# Nanobody changes at the interface with MinC

The target was the septum formation inhibitor MinC from Clostridium, possibly a single domain of it.

Target sequence: MRRTVRSGQIINYPGNIVIIGDVNAGSEIYADGNIIVLGALKGYAHAGFGGNSKAIVAAFYLQPEILQIANVMTRSPEGSDKPQYPEVARVKGGTIIVEPYLPNKFI

Starting nanobody, numbered sequentially along the chain: QVQLQESGGGLVQPGGSLRLSCAASGSTSGIHLMGWYRQAPGKQRELVAAIRINGGALYADSVKGRFTISRDNAKNTVYLQMNSLKPEDTAVYYCTANDFSELKQYWGQGTQVTVSS

Predicted starting complex, target first:
Amino acid sequence: MRRTVRSGQIINYPGNIVIIGDVNAGSEIYADGNIIVLGALKGYAHAGFGGNSKAIVAAFYLQPEILQIANVMTRSPEGSDKPQYPEVARVKGGTIIVEPYLPNKFI
Amino acid sequence: QVQLQESGGGLVQPGGSLRLSCAASGSTSGIHLMGWYRQAPGKQRELVAAIRINGGALYADSVKGRFTISRDNAKNTVYLQMNSLKPEDTAVYYCTANDFSELKQYWGQGTQVTVSS
């Protein structure tokens, strides 16, 4: 599914969402399942909003204002470098961890 | 540090209306988003509606046009007006508050809504 999300827009979908394009700062994405952005994710993203802690958030450039998976929130560190690889965020041990997506790795 | 107090649940006939209230107290200055989830027996918890501090609202498709969420920022209170209620709306309704400064989501204890003839 192809979508571009502009500042001030809110997307809410009761499933998994794939966005082909950017999610700009000031925008918000809510999904019951996974959120995959083939582009830059700079806004607020909430995957697994029904409590599914196995949901993931992935983007070519994962730079969210605030990222939430199920009940767990995190904020991008101030001054962090632009990502060099696509990244995947998931809950592990009660916190959100962000890992580079590497070729030949199954998610 | 945030306490959520829900009220307004109860028993109502199909086609009826209820209004839920949720007041936030404690360290509330960081609360950006408040909303309602519900959980029916044997089902997963689902988002019903949420409202941002600036008034922007979102709704689940199943309640769009029937439910209205509103917010009184002075009282740190969110309301859910539920009209045209159906038996499938029967659930425990939970208030939530997302504090973007503390990076925490708070939950109320829930209020029962029952729609039956």

All structures and outcomes below reflect how a computer model saw the interface, and none was measured in a laboratory.

## CDR2 and its neighbouring loops

When A57T was introduced into the starting design, the first template, predicted binding held steady. Neither alanine nor threonine at this CDR2 position kept a consistent contact with the target, and the template retained Ala57.

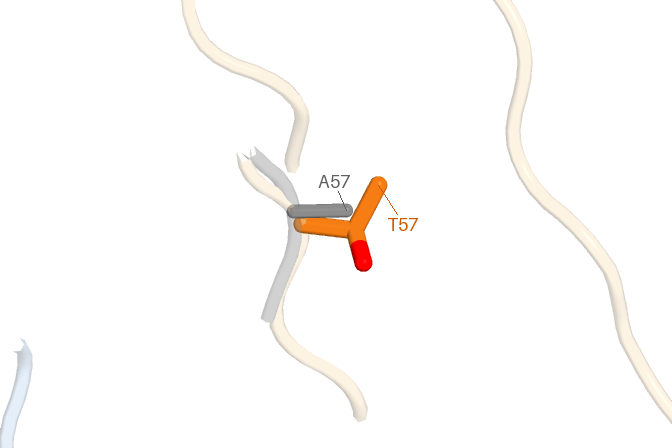
Close-up of A57T, with no target residue near enough to draw; throughout the close-ups, old side chains are gray, new ones orange and target residues blue. The close-ups each come from a single predicted structure, whose polar contacts are dashed; some don't hold up in repeat predictions, and the text doesn't count them.

Round 2 tested R52N, and the result was a predicted gain. The binder's Arg52, in CDR2, had lain against target Ile10 and Glu28 and formed a salt bridge with the glutamate. Asn52 made only a hydrogen bond to Glu28. A compact amide may fit here more easily than a long, flexible cation. This variant became the template.

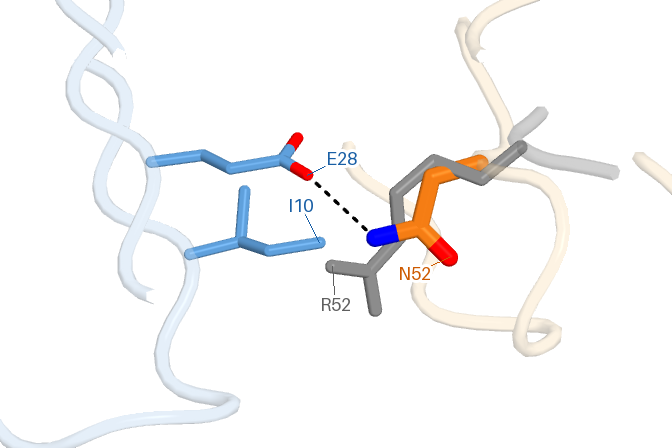
R52N, shown with target Ile10 and Glu28.

With G56S/D99G, the modelled complex was far weaker, and the binder could no longer be placed reliably. Its Gly56 in CDR2 had only grazed target Ile10, as Asp99 in CDR3 had grazed target Met73, so the contacts did not explain the loss. Removing one glycine and adding another could have altered either loop's shape. Both changes were discarded.

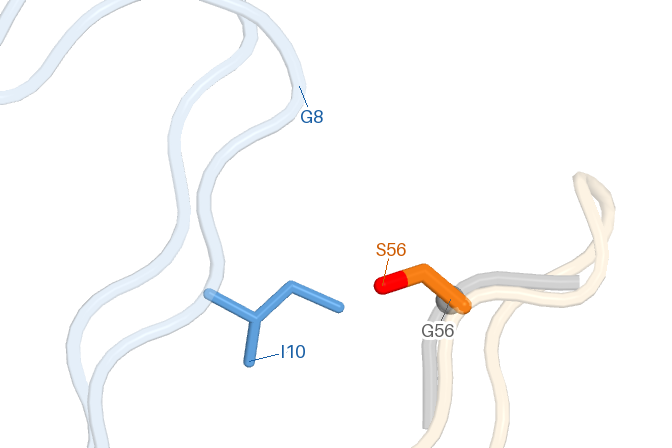
G56S near target Gly8 and Ile10, with the variant laid onto the earlier design's pose.

When H32R/Y59S was introduced into the template, predicted binding declined sharply, leaving no dependable binding geometry. The binder's His32 in CDR1 had hydrogen-bonded to target Glu28, and the backbone of Tyr59 in CDR2 to target Asn12. Arginine may have been a poor fit despite its complementary charge, or the tyrosine ring may have supported CDR2. The pair was dropped without separating these possibilities.

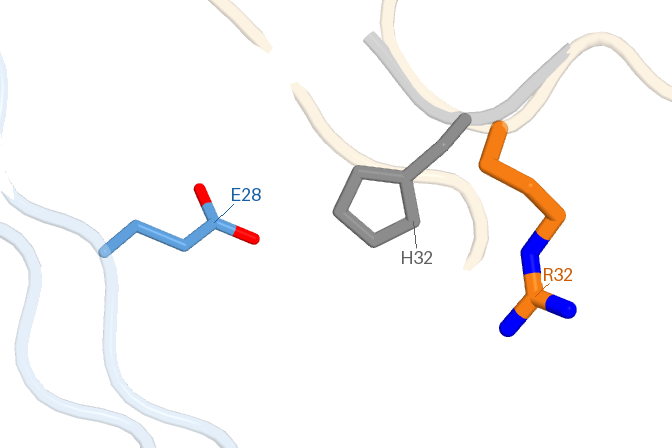
H32R, shown with target Glu28.

Round 5 tested N52V and returned a large predicted loss, with the binder's position left uncertain. Valine is close to asparagine in size, but its branched, nonpolar side chain cannot hydrogen-bond to target Glu28. Size alone therefore seemed insufficient at this position, and Asn52 stayed.

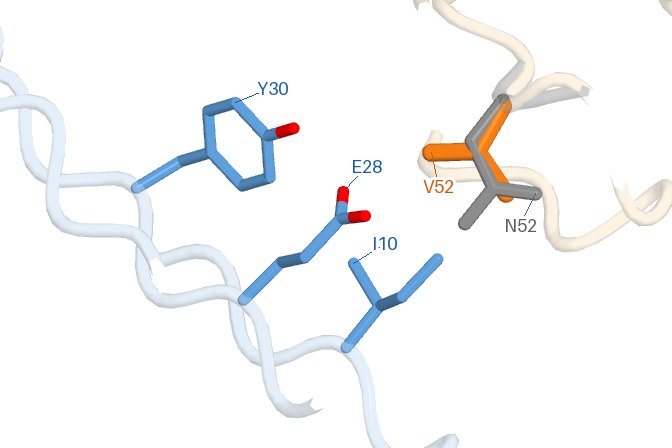
N52V among target Ile10, Glu28 and Tyr30, with the variant laid onto the earlier design's pose.

## Position 58, CDR3 and the contact with target Glu28

With L58T/L103V, the complex was predicted to be weaker. In CDR2, Leu58 had rested against target Ile10, Asn12 and Tyr30, and the smaller threonine lost Tyr30. In CDR3, Val103 kept the leucine's contacts with target Thr74 and Arg75 but exchanged Ile66 for Met73.

Elsewhere, the binder's Leu33 reached target Tyr44 and Ser101 gained a backbone hydrogen bond to target Arg75, while framework Tyr37 lost its hydrogen bond to the backbone of target Phe49. The shorter side chains may have let the interface shift unfavorably, though neither was tested alone. The template was unchanged.

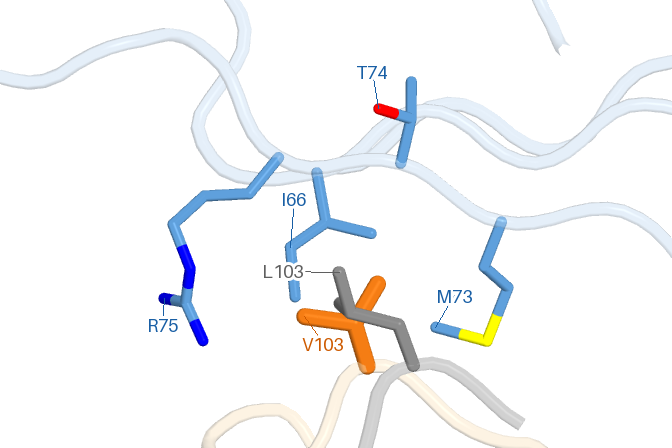
L103V, shown with target Ile66, Met73, Thr74 and Arg75.

When Q105F was introduced, predicted binding declined. The binder's Gln105, in CDR3, had hydrogen-bonded to target Gln68. Phenylalanine has no side-chain donor or acceptor and instead leaned against target Asn71. That contact apparently did not compensate for the polar pairing, so the glutamine was retained.

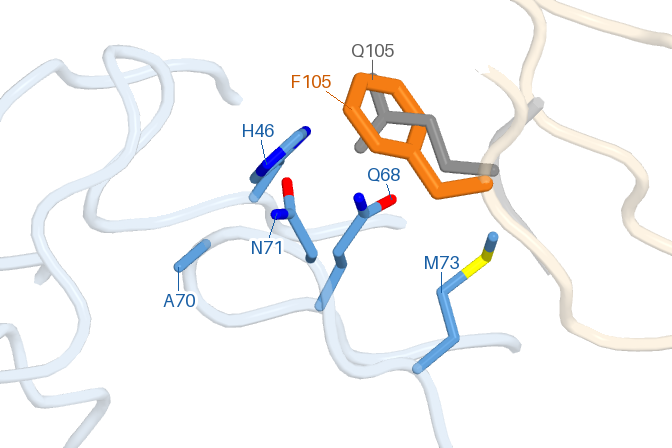
Q105F, shown with target His46, Gln68, Ala70, Asn71 and Met73.

Round 8 tested N98Y/Q105H, and the outcome was a large predicted loss, with no trustworthy placement of the binder. In CDR3, Asn98 had hydrogen-bonded to target Tyr44 and Gln68 and contacted Met73, while Gln105 also bonded to Gln68. Both new residues can form hydrogen bonds, but their rings may not have matched the space or geometry of the amides. Neither was kept.

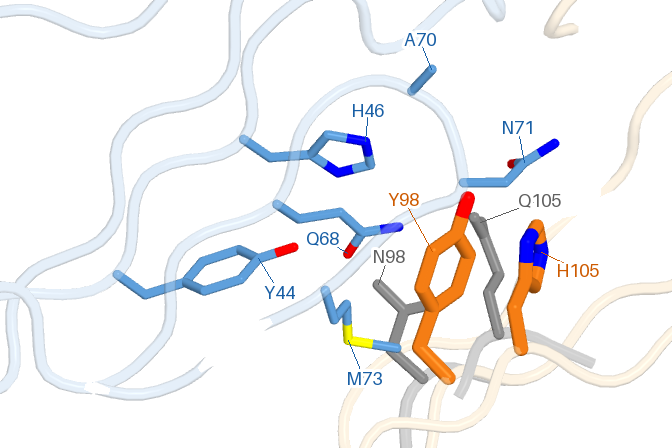
N98Y/Q105H, shown with target Tyr44, His46, Gln68, Ala70, Asn71 and Met73.

With N52S/G56D, the modelled complex was far weaker and its arrangement uncertain. Serine may have been too short to reproduce the hydrogen bond from the binder's Asn52 to target Glu28. Alternatively, aspartate may have strained CDR2 or brought an unsuitable charge near target Ile10, which Gly56 had lightly brushed. The effects could not be separated, and the pair was rejected.

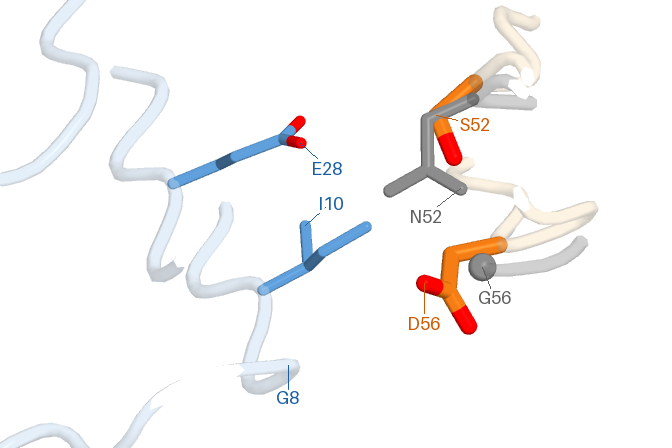
N52S/G56D, shown with target Gly8, Ile10 and Glu28.

When L58I/S101G was introduced into the template, predicted binding held steady. The binder's Ile58 preserved the leucine's contacts with target Ile10, Asn12 and Tyr30 and added Phe49, and Asn52 settled against target Glu28. In CDR3, residue 101 remained marginal to target Arg75 as either serine or glycine. A similarly sized hydrophobic residue thus seemed acceptable at 58, but the variant was not adopted.

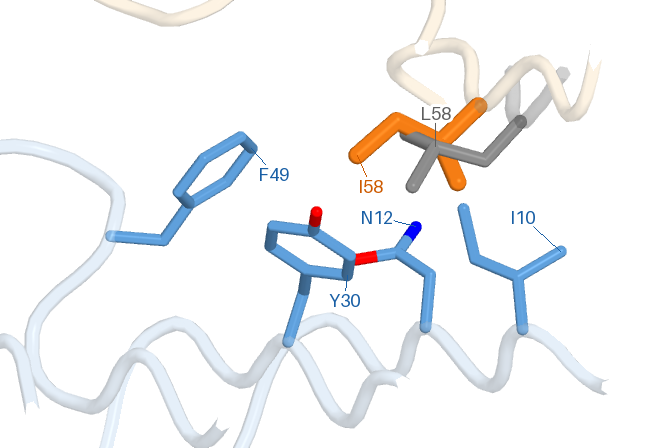
L58I, shown with target Ile10, Asn12, Tyr30 and Phe49.

## Side chains along CDR2 and CDR3

Round 11 tested A57T again, now alongside Asn52, and gave a predicted gain. Both alanine and threonine made only glancing contact with target Ile10, so the contacts offered no explanation. Because the same change had been neutral alongside Arg52, its effect may have depended on the rest of CDR2 or reflected variation between predictions. Thr57 joined the template.

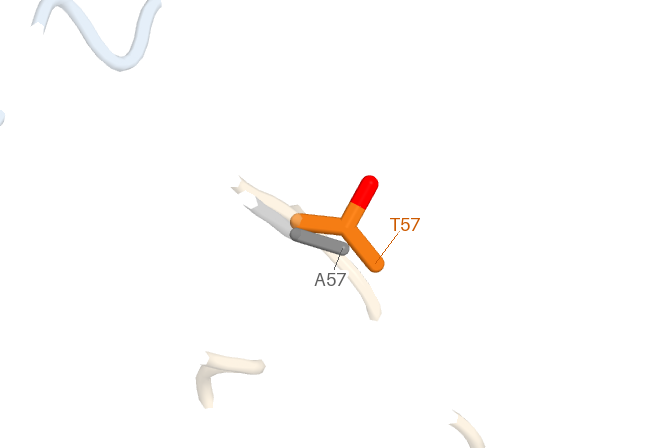
A57T, with no target residue near enough to draw.

With F100R, the complex was predicted to be far weaker, and no credible docking arrangement emerged. The binder's Phe100, in CDR3, had nestled against target Tyr44, Ile66 and Met73, with its backbone hydrogen-bonded to Arg75. This largely nonpolar patch probably suited an aromatic ring much better than a charged side chain, particularly with the positive Arg75 nearby. Phe100 stayed.

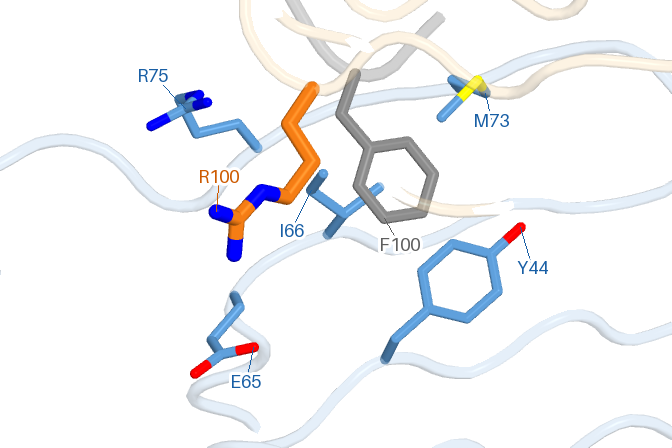
F100R, shown with target Tyr44, Glu65, Ile66, Met73 and Arg75.

When L58P/Q105A was introduced, predicted binding declined steeply. The binder's Pro58 kept contact with target Tyr30 but lost Ile10 and Asn12. Ala105 gave up the hydrogen bond to target Gln68 and only skimmed Met73. Proline may also have distorted the backbone beside the binder's Tyr59. Since separate parts of the interface suffered together, neither change could be singled out, and both were discarded.

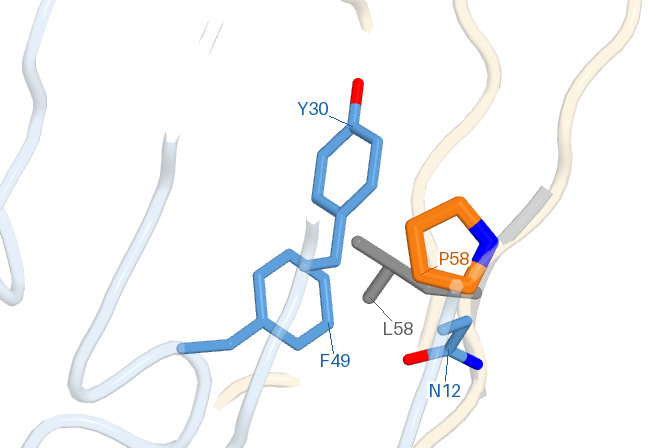
L58P near target Asn12, Tyr30 and Phe49, with the old binder laid onto the new pose.

Round 14 tested K104R, which proved neutral in the prediction. Lysine and arginine at this CDR3 position each had only a faint contact with target Met73. Exchanging one long, positive side chain for another at the interface margin evidently mattered little, and the template kept Lys104.

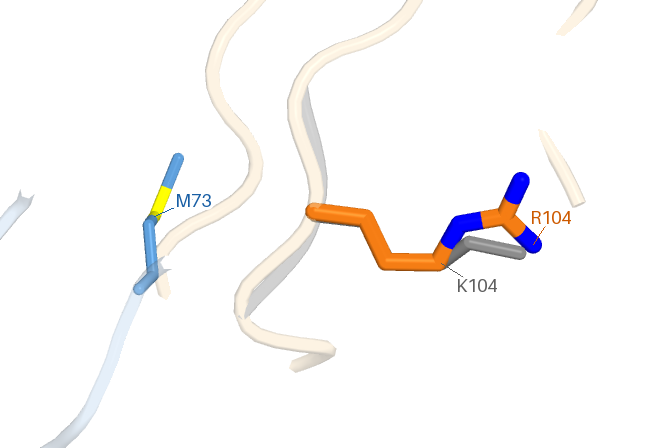
K104R, shown with target Met73.

## Around target Glu28 and Tyr30

With H32Y/L33N, the modelled complex was tighter. In CDR1, Tyr32 retained the histidine's hydrogen bond to target Glu28 and also lay against that residue. Asn33 replaced the leucine's nonpolar contact with target Tyr30 with a hydrogen bond. Closer packing, the new polar pairing or both could have accounted for the gain. The two changes entered the template together.

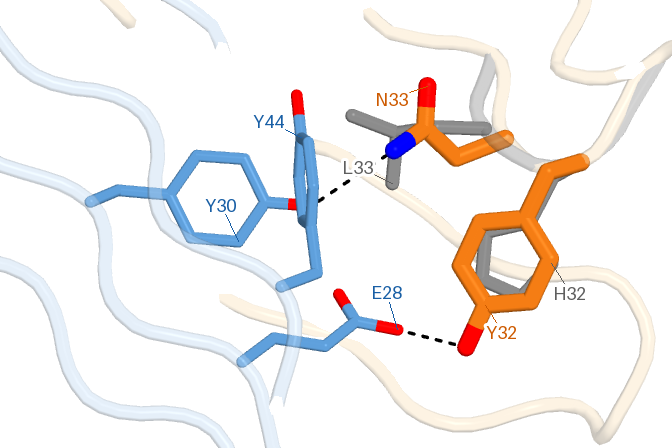
H32Y/L33N, shown with target Glu28, Tyr30 and Tyr44.

When N52R was introduced into the template, predicted binding fell sharply. The binder's restored arginine again contacted target Ile10 and Glu28 and formed the salt bridge, in place of the asparagine's hydrogen bond. The added contacts did not explain the decline, but the result agreed with round 2. The cost of confining and desolvating a long, charged side chain may have outweighed them. Asn52 was retained.

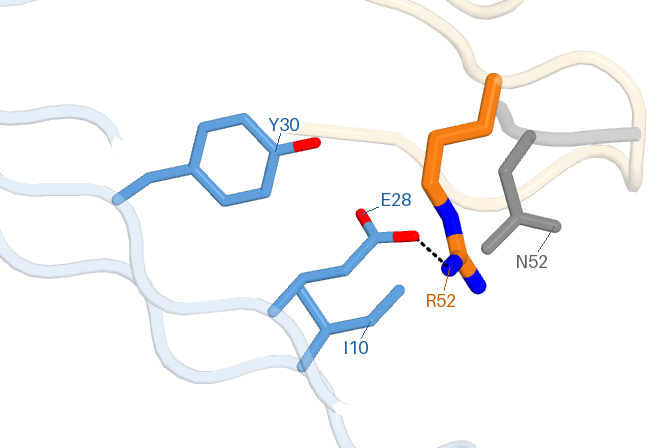
N52R, shown with target Ile10, Glu28 and Tyr30.

## The interface as a whole

The best design came from round 15 and carried H32Y/L33N/R52N/A57T. Its predicted binding was far better than that of the starting nanobody, although the modelled interface was only moderately certain.

Final sequence: QVQLQESGGGLVQPGGSLRLSCAASGSTSGIYNMGWYRQAPGKQRELVAAININGGTLYADSVKGRFTISRDNAKNTVYLQMNSLKPEDTAVYYCTANDFSELKQYWGQGTQVTVSS

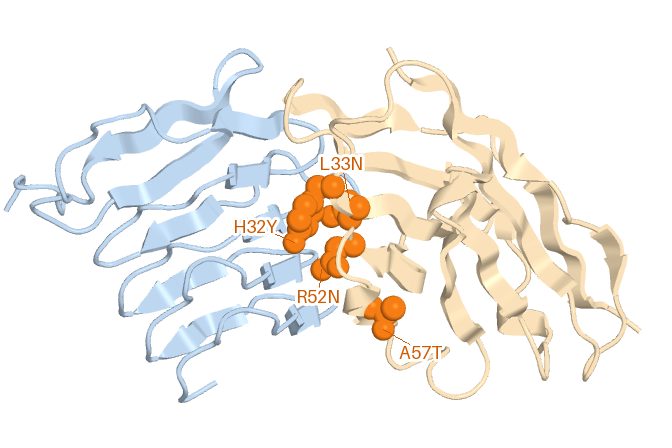
The whole final complex, with the target in pale blue, the binder in pale orange and side chains that differ from the start as orange spheres.

Around target Glu28 and Tyr30, the predictions favored neutral hydrogen-bonding side chains: Asn52 on the binder, and Tyr32 with Asn33 as a pair. Position 52 did better with asparagine than with either valine or arginine, despite the salt bridge arginine offered. Thr57 helped in one setting, for no evident reason.

The favored hydrophobic contacts came from a leucine-sized residue at binder position 58, spanning target Ile10, Asn12 and Tyr30, and from Phe100 against target Tyr44, Ile66 and Met73. The binder's Leu103 covered target Met73, Thr74 and Arg75, and Asn98 also met Met73, while Gln105 supplied an amide for target Gln68. Framework Tyr37 and Leu47, never varied, contacted target Phe49. Backbone hydrogen bonds joined binder residues 59 and 100 to target Asn12 and Arg75, respectively.

The predictions argued most directly against arginine or valine at binder position 52, arginine at 100 and phenylalanine at 105. With less certainty, because the changes came in pairs, they also disfavored shrinking Leu58 or Leu103, replacing Gly56, Tyr59 or Asp99, and placing arginine at 32 or tyrosine at 98.